The target was an HTH AraC/XylS-type domain-containing protein from unclassified Acidobacteriota, and the sequence used may be one domain of it. The site considered here spanned helical surface and neighbouring loops.

Target sequence: MELLAMDQRIEKITLMIEENLHRELSLAWLAQAVNLSPSRMRHMFKTEVGITPTQYMQRLRMQRAKELLESTFLQVKEVRCRVGVNDDSHFVQEFKRAYGQTPLRYRTCYLEFMSEHEEFESDSHFRI

Starting design, an 81-residue minibinder: NITEEEFKELEEAFEELLVKVKKNWKKIPKEMKRKFFSLAMRLVDGFENGMDPEEVEELYKELEELYNEIKELEKKEKEKQ

Each step mutated the current lead, meaning the best design up to that point. All structures and binding effects were computed rather than measured, and may be mistaken.

## Step 1: F37L and A40V

Carrying F37L and A40V, the binder was predicted to bind worse than the starting design. Its second helix lost an aromatic ring and gained a branched side chain. Neither design could be placed reliably on the target, so contacts offered no explanation.

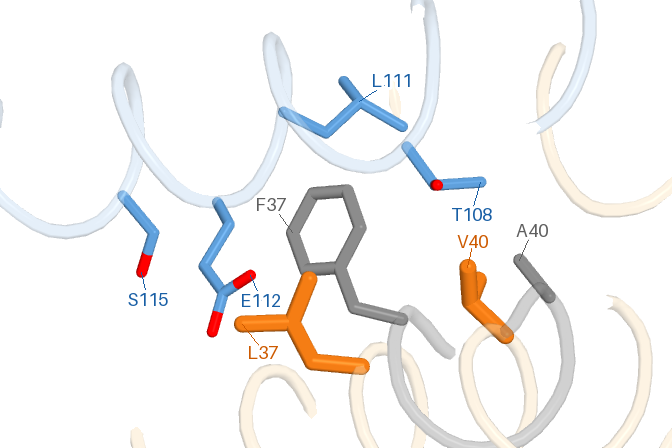
F37L is shown with target Thr108, Leu111, Glu112 and Ser115, with the old side chain gray, the new one orange and the target's residues blue. Throughout, dashed lines are the polar contacts of just the one model drawn; the discussion ignores those that don't recur across predictions.

## Step 2: L18I, V44A and F47H

Modelling placed L18I, V44A and F47H below the current lead. They reshaped a side chain in binder helix 1 and reduced hydrophobic surface in helix 2. The binding geometry remained uncertain.

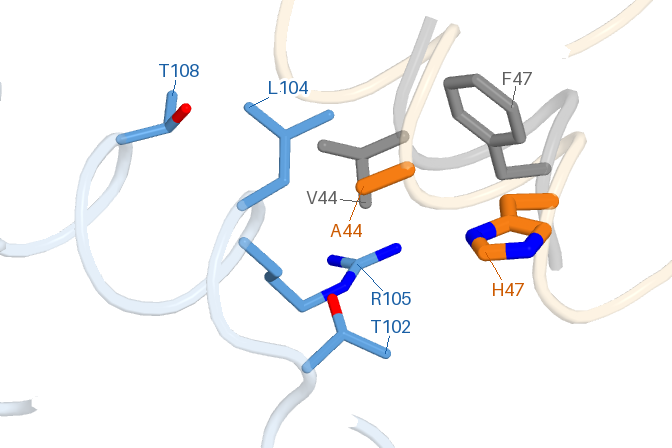
V44A and F47H are shown with target Thr102, Leu104, Arg105 and Thr108.

## Step 3: M41K and E48D

For M41K and E48D, the predicted outcome was a loss of affinity. Binder helix 2 gained a positive charge and had an acidic side chain shortened, with no dependable interface to interpret.

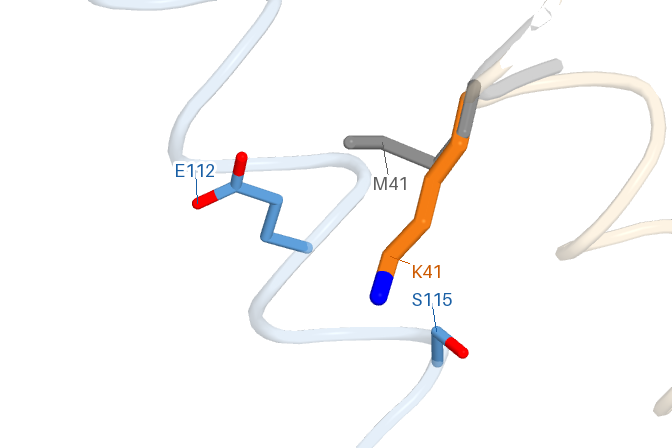
M41K is shown with target Glu112 and Ser115, the old binder overlaid on the new pose.

## Step 4: E15L and E48A

E15L with E48A was a computed loss for binding. Replacing a glutamate on each of the binder's first two helices with a nonpolar residue left its position unresolved.

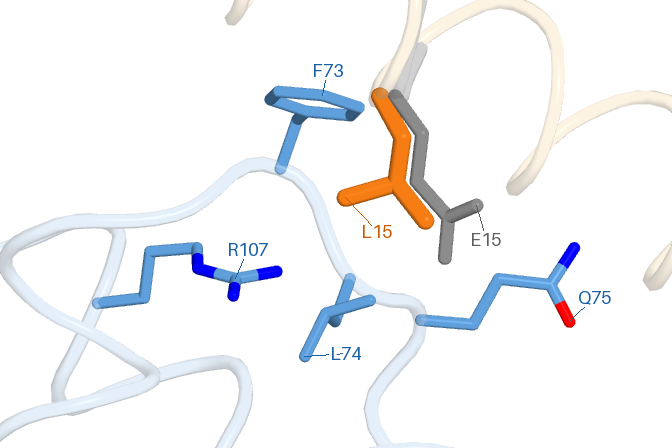
E15L is shown with target Phe73, Leu74, Gln75 and Arg107, the old binder overlaid on the new pose.

## Step 5: E11T, F37L and L43I

With E11T, F37L and L43I, the binder was expected to bind worse than the current lead. Its first helix lost a charge and its second changed hydrophobic shape. No contacts could be trusted.

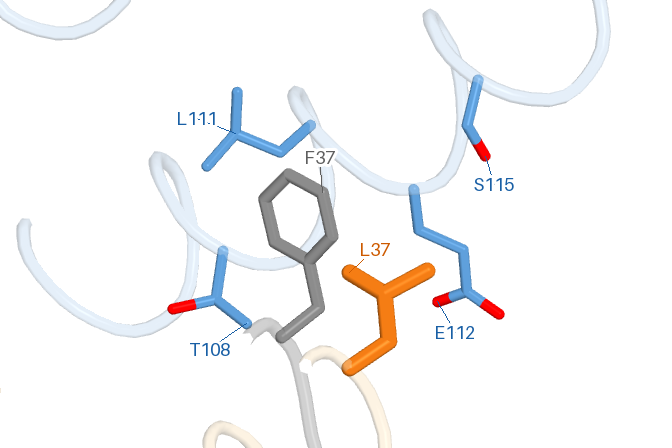
F37L is shown with target Thr108, Leu111, Glu112 and Ser115.

## Step 6: E15T and E48T

The prediction put E15T and E48T below the current lead. Short, neutral threonines replaced long, acidic side chains, and the model again settled on no clear arrangement.

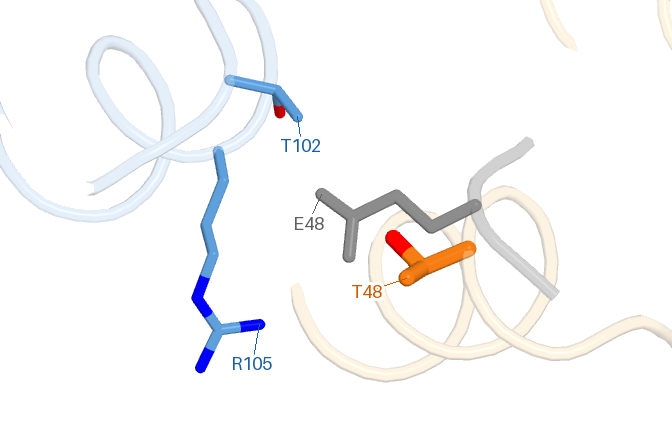
E48T is shown with target Thr102 and Arg105.

## Step 7: E15Q and A40V

For E15Q and A40V, the modelled result was lower affinity. Glutamine kept glutamate's length without its charge, while valine generally suits helices less well than alanine. Without a reliable complex, the cause stayed open.

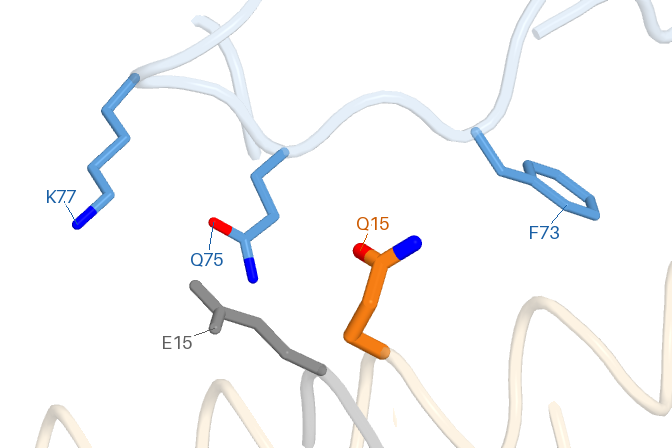
E15Q is shown with target Phe73, Gln75 and Lys77.

## Step 8: E11R and E48Y

E11R with E48Y was a predicted setback for binding. A charge reversal in binder helix 1 and a new aromatic ring in helix 2 produced no well-defined interface.

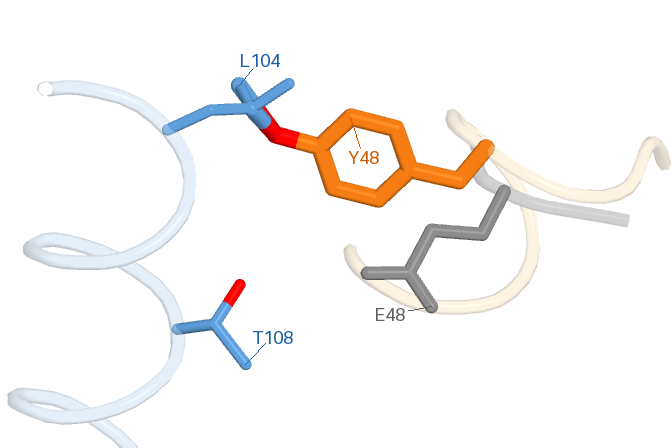
E48Y is shown with target Leu104 and Thr108, the old binder overlaid on the new pose.

## Step 9: V21N, F37Y and E48W

Bearing V21N, F37Y and E48W, the binder was computed to bind less well than the current lead. Its positions 21 and 37 became more polar and position 48 much bulkier. Its placement stayed doubtful.

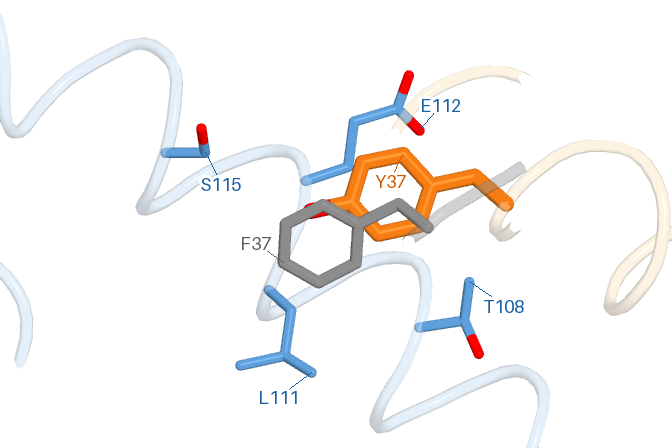
F37Y is shown with target Thr108, Leu111, Glu112 and Ser115.

## Step 10: L43M and V44N

Modelling ranked L43M and V44N beneath the current lead. Adjacent branched residues in binder helix 2 became a flexible methionine and a polar asparagine, with no firm contacts to account for the result.

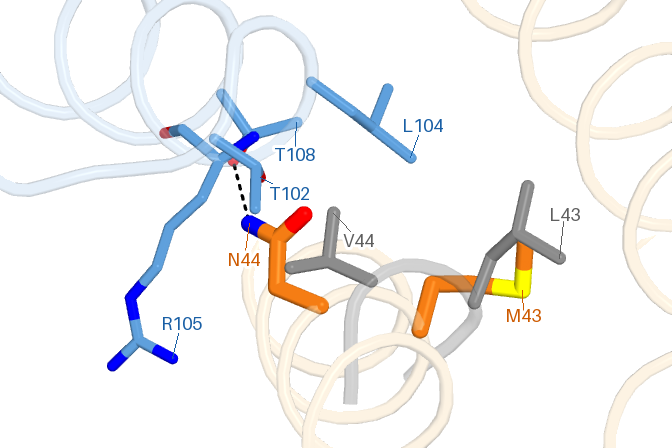
V44N and L43M are shown with target Thr102, Leu104, Arg105 and Thr108.

## Step 11: V21M, M41L and E48W

For V21M, M41L and E48W, affinity was predicted to fall. The first two mutations exchanged hydrophobic side chains, and the third replaced an acid with a large ring system. How the binder met the target remained unclear.

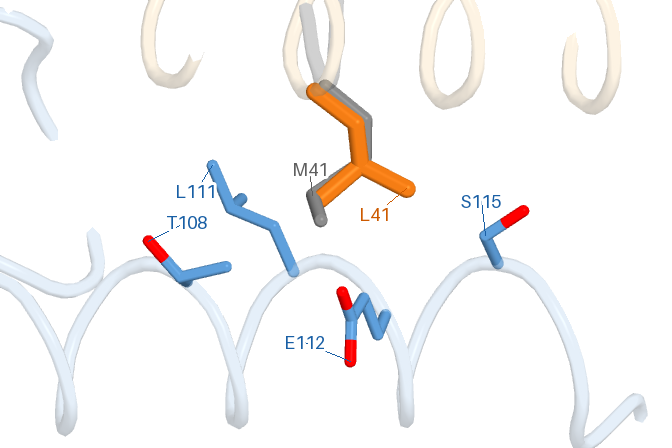
M41L is shown with target Thr108, Leu111, Glu112 and Ser115, the old binder overlaid on the new pose.

## Step 12: K33E and V44R

K33E with V44R was a modelled loss for binding. Reversing one charge and adding another along binder helix 2 gave no credible complex, and the starting design remained the current lead.

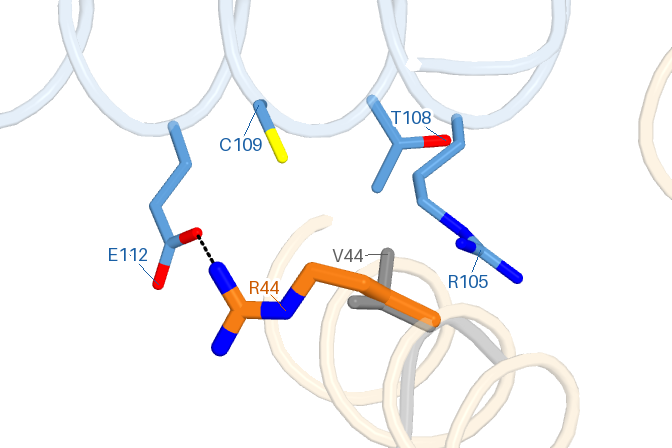
V44R is shown with target Arg105, Thr108, Cys109 and Glu112, the old binder overlaid on the new pose.

## Step 13: K22M and E64D

Carrying K22M and E64D, the binder was predicted to bind far better than the current lead, and both mutations were kept. The complex now had a defined geometry. Met22, in binder helix 1, nestled against target Phe73, Arg107, Leu111 and Phe126, while Asp64, in helix 3, made no persistent target contact.

This largely hydrophobic patch plausibly suited methionine better than lysine, whose charge is costly to bury. That was an inference, since neither mutation was tested alone.

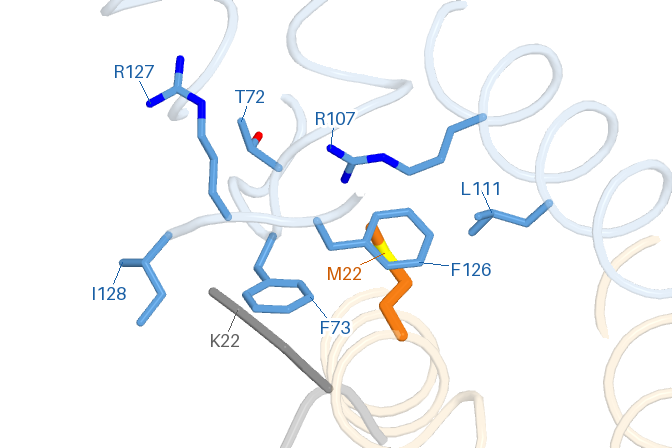
K22M is shown with target residues including Phe73, Arg107, Leu111 and Phe126.

## Step 14: L18F and F37R

The prediction placed L18F and F37R far below the current lead. Binder Leu18 had rested against target Arg107 and Leu111, and binder Phe37 had covered target Thr108, Leu111, Glu112 and Ser115. After mutation, the binder could no longer be placed reliably. Extra bulk at position 18, a charge at position 37, or both may have disrupted packing around target Leu111.

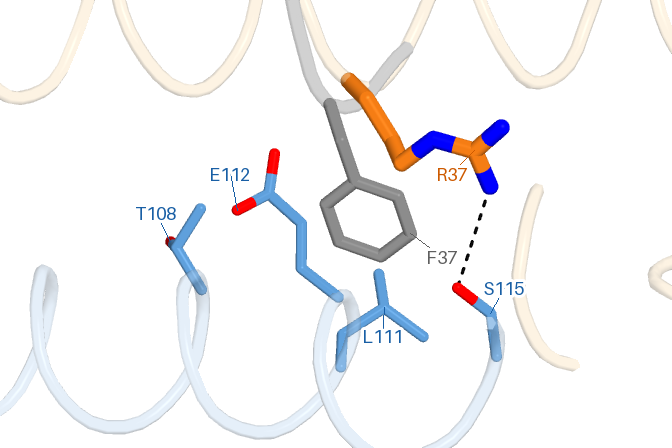
F37R is shown with target Thr108, Leu111, Glu112 and Ser115.

## Step 15: F14Y and E15Q

For F14Y and E15Q, the predicted outcome was essentially unchanged affinity, and neither was kept. In binder helix 1, Tyr14 retained phenylalanine's contact with target Leu104 and added a hydrogen bond to Thr108. Binder Gln15, like glutamate, lay against target Gln75, Val76 and Leu104 and hydrogen-bonded to the Val76 backbone, suggesting that this bond did not require a charge. Elsewhere, binder Trp25 lost contact with target Met114.

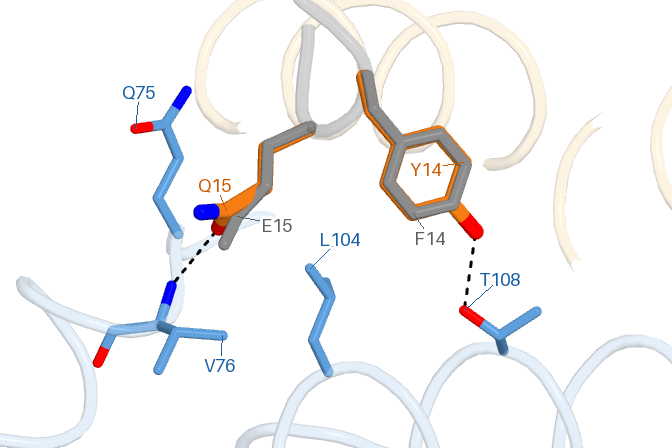
E15Q and F14Y are shown with target Gln75, Val76, Leu104 and Thr108.

## Step 16: V19I and V44L

V19I with V44L was a predicted gain for binding and became the current lead. In binder helix 1, Val19 had touched target Phe73, whereas Ile19 met Gln75. In helix 2, Val44 had contacted only target Arg105, while Leu44 also reached Leu104 and Thr108.

The longer hydrophobic side chain may have filled this space better, although its effect was not separated from V19I. The gain came despite lost contacts between binder Leu18, Trp25 and Phe47 and target Leu111, Met114 and Leu104, respectively.

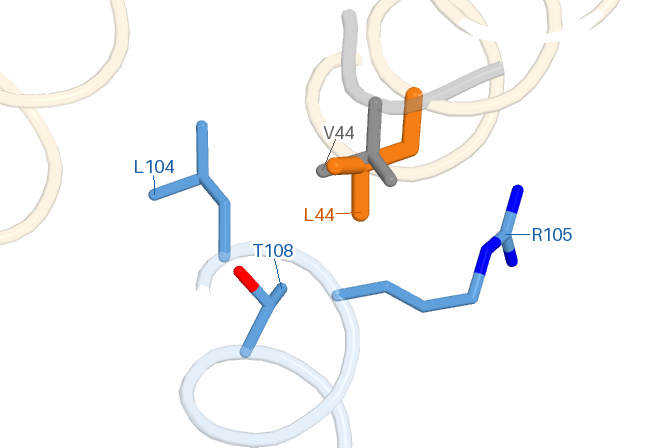
V44L is shown with target Leu104, Arg105 and Thr108.

## Step 17: E15N and E48D

With E15N and E48D, the binder was expected to bind worse than the current lead. Binder Asn15 still touched target Leu104 but lost Gln75 and Val76, including the backbone hydrogen bond. Binder Asp48 kept the salt bridge to target Arg105, but lost the hydrogen bond to Thr102 and the packing against both residues.

Elsewhere, binder Leu44 gained a backbone hydrogen bond to target Arg105, and binder Phe37 parted from target Thr108. Both new side chains were one methylene shorter, so insufficient reach was a plausible cause.

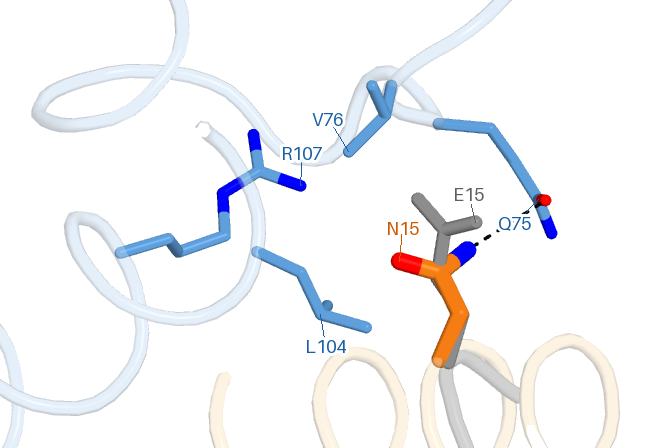
E15N is shown with target Gln75, Val76, Leu104 and Arg107.

## Step 18: K23F and F37Y

Modelling put K23F and F37Y below the current lead. Phe23, in binder helix 1, leaned on target Phe73 as lysine had. Binder Tyr37 still touched target Glu112 and now hydrogen-bonded to its backbone, but gave up phenylalanine's contacts with Thr108 and Leu111. The new bond may have been a poor exchange for that packing, though K23F could also have contributed.

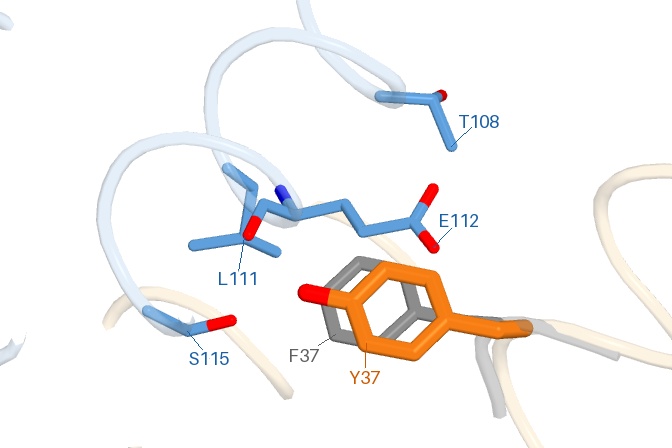
F37Y is shown with target Thr108, Leu111, Glu112 and Ser115.

## Step 19: E9K, W25V and M41E

For E9K, W25V and M41E, the predicted outcome was a gain of affinity, and all were kept. In binder helix 2, Met41 had touched target Cys109, whereas Glu41 formed a salt bridge with Arg105. In helix 1, Val25 retained tryptophan's contact with target Leu111 but not with Ser115 or Ser122, and binder Val21 newly reached Leu111. Binder position 9 had no lasting target contact before or after.

The added charge pairing and the rearranged packing around target Leu111 could each have helped, but no variant separated them.

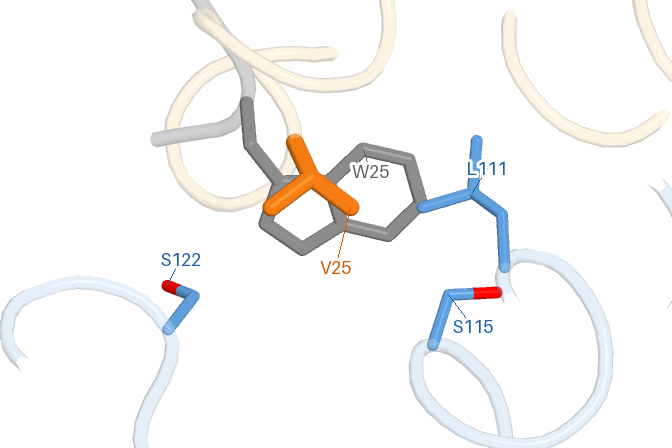
W25V is shown with target Leu111, Ser115 and Ser122.

## Final design and target preferences

The best design came from step 19 and carried E9K, V19I, K22M, W25V, M41E, V44L and E64D. It was predicted to bind far better than the start, with a confidently modelled interface.

Final sequence: NITEEEFKKLEEAFEELLIKVMKNVKKIPKEMKRKFFSLAERLLDGFENGMDPEEVEELYKELDELYNEIKELEKKEKEKQ

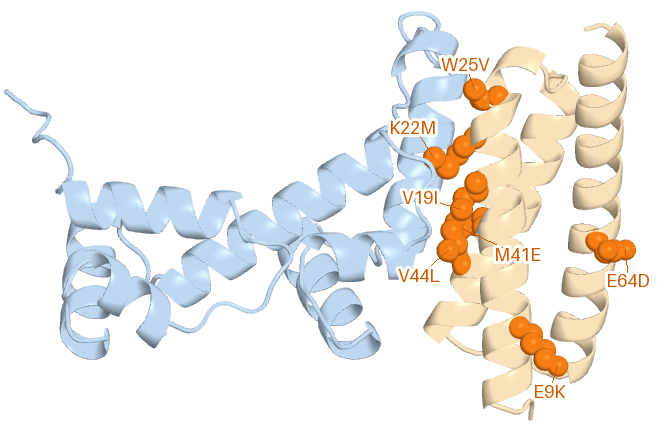
The final complex is shown with the target pale blue, the binder pale orange and side chains that differ from the start as orange spheres.

The predictions favored a hydrophobic face formed by binder helices 1 and 2. Met22 occupied the patch of target Phe73, Arg107, Leu111 and Phe126, while binder Val21, Val25 and Phe37 also gathered around Leu111. Binder Leu44 spanned target Leu104, Arg105 and Thr108, with binder Glu11 and Phe14 further covering Leu104. Binder Leu18, Ile19 and Lys23 met target Arg107, Gln75 and Phe73, respectively.

Beside this face, the predictions favored polar side chains with enough reach: glutamate or glutamine at binder position 15 for the target Val76 backbone, and glutamates at positions 41 and 48 for target Arg105.

They disfavored shortening binder positions 15 and 48, replacing Phe37 with leucine, tyrosine or arginine, and enlarging Leu18. Designs with lysine at position 22, including those with a small or polar residue at position 44, never docked reliably. Because every step combined mutations, these preferences for individual positions remained inferences.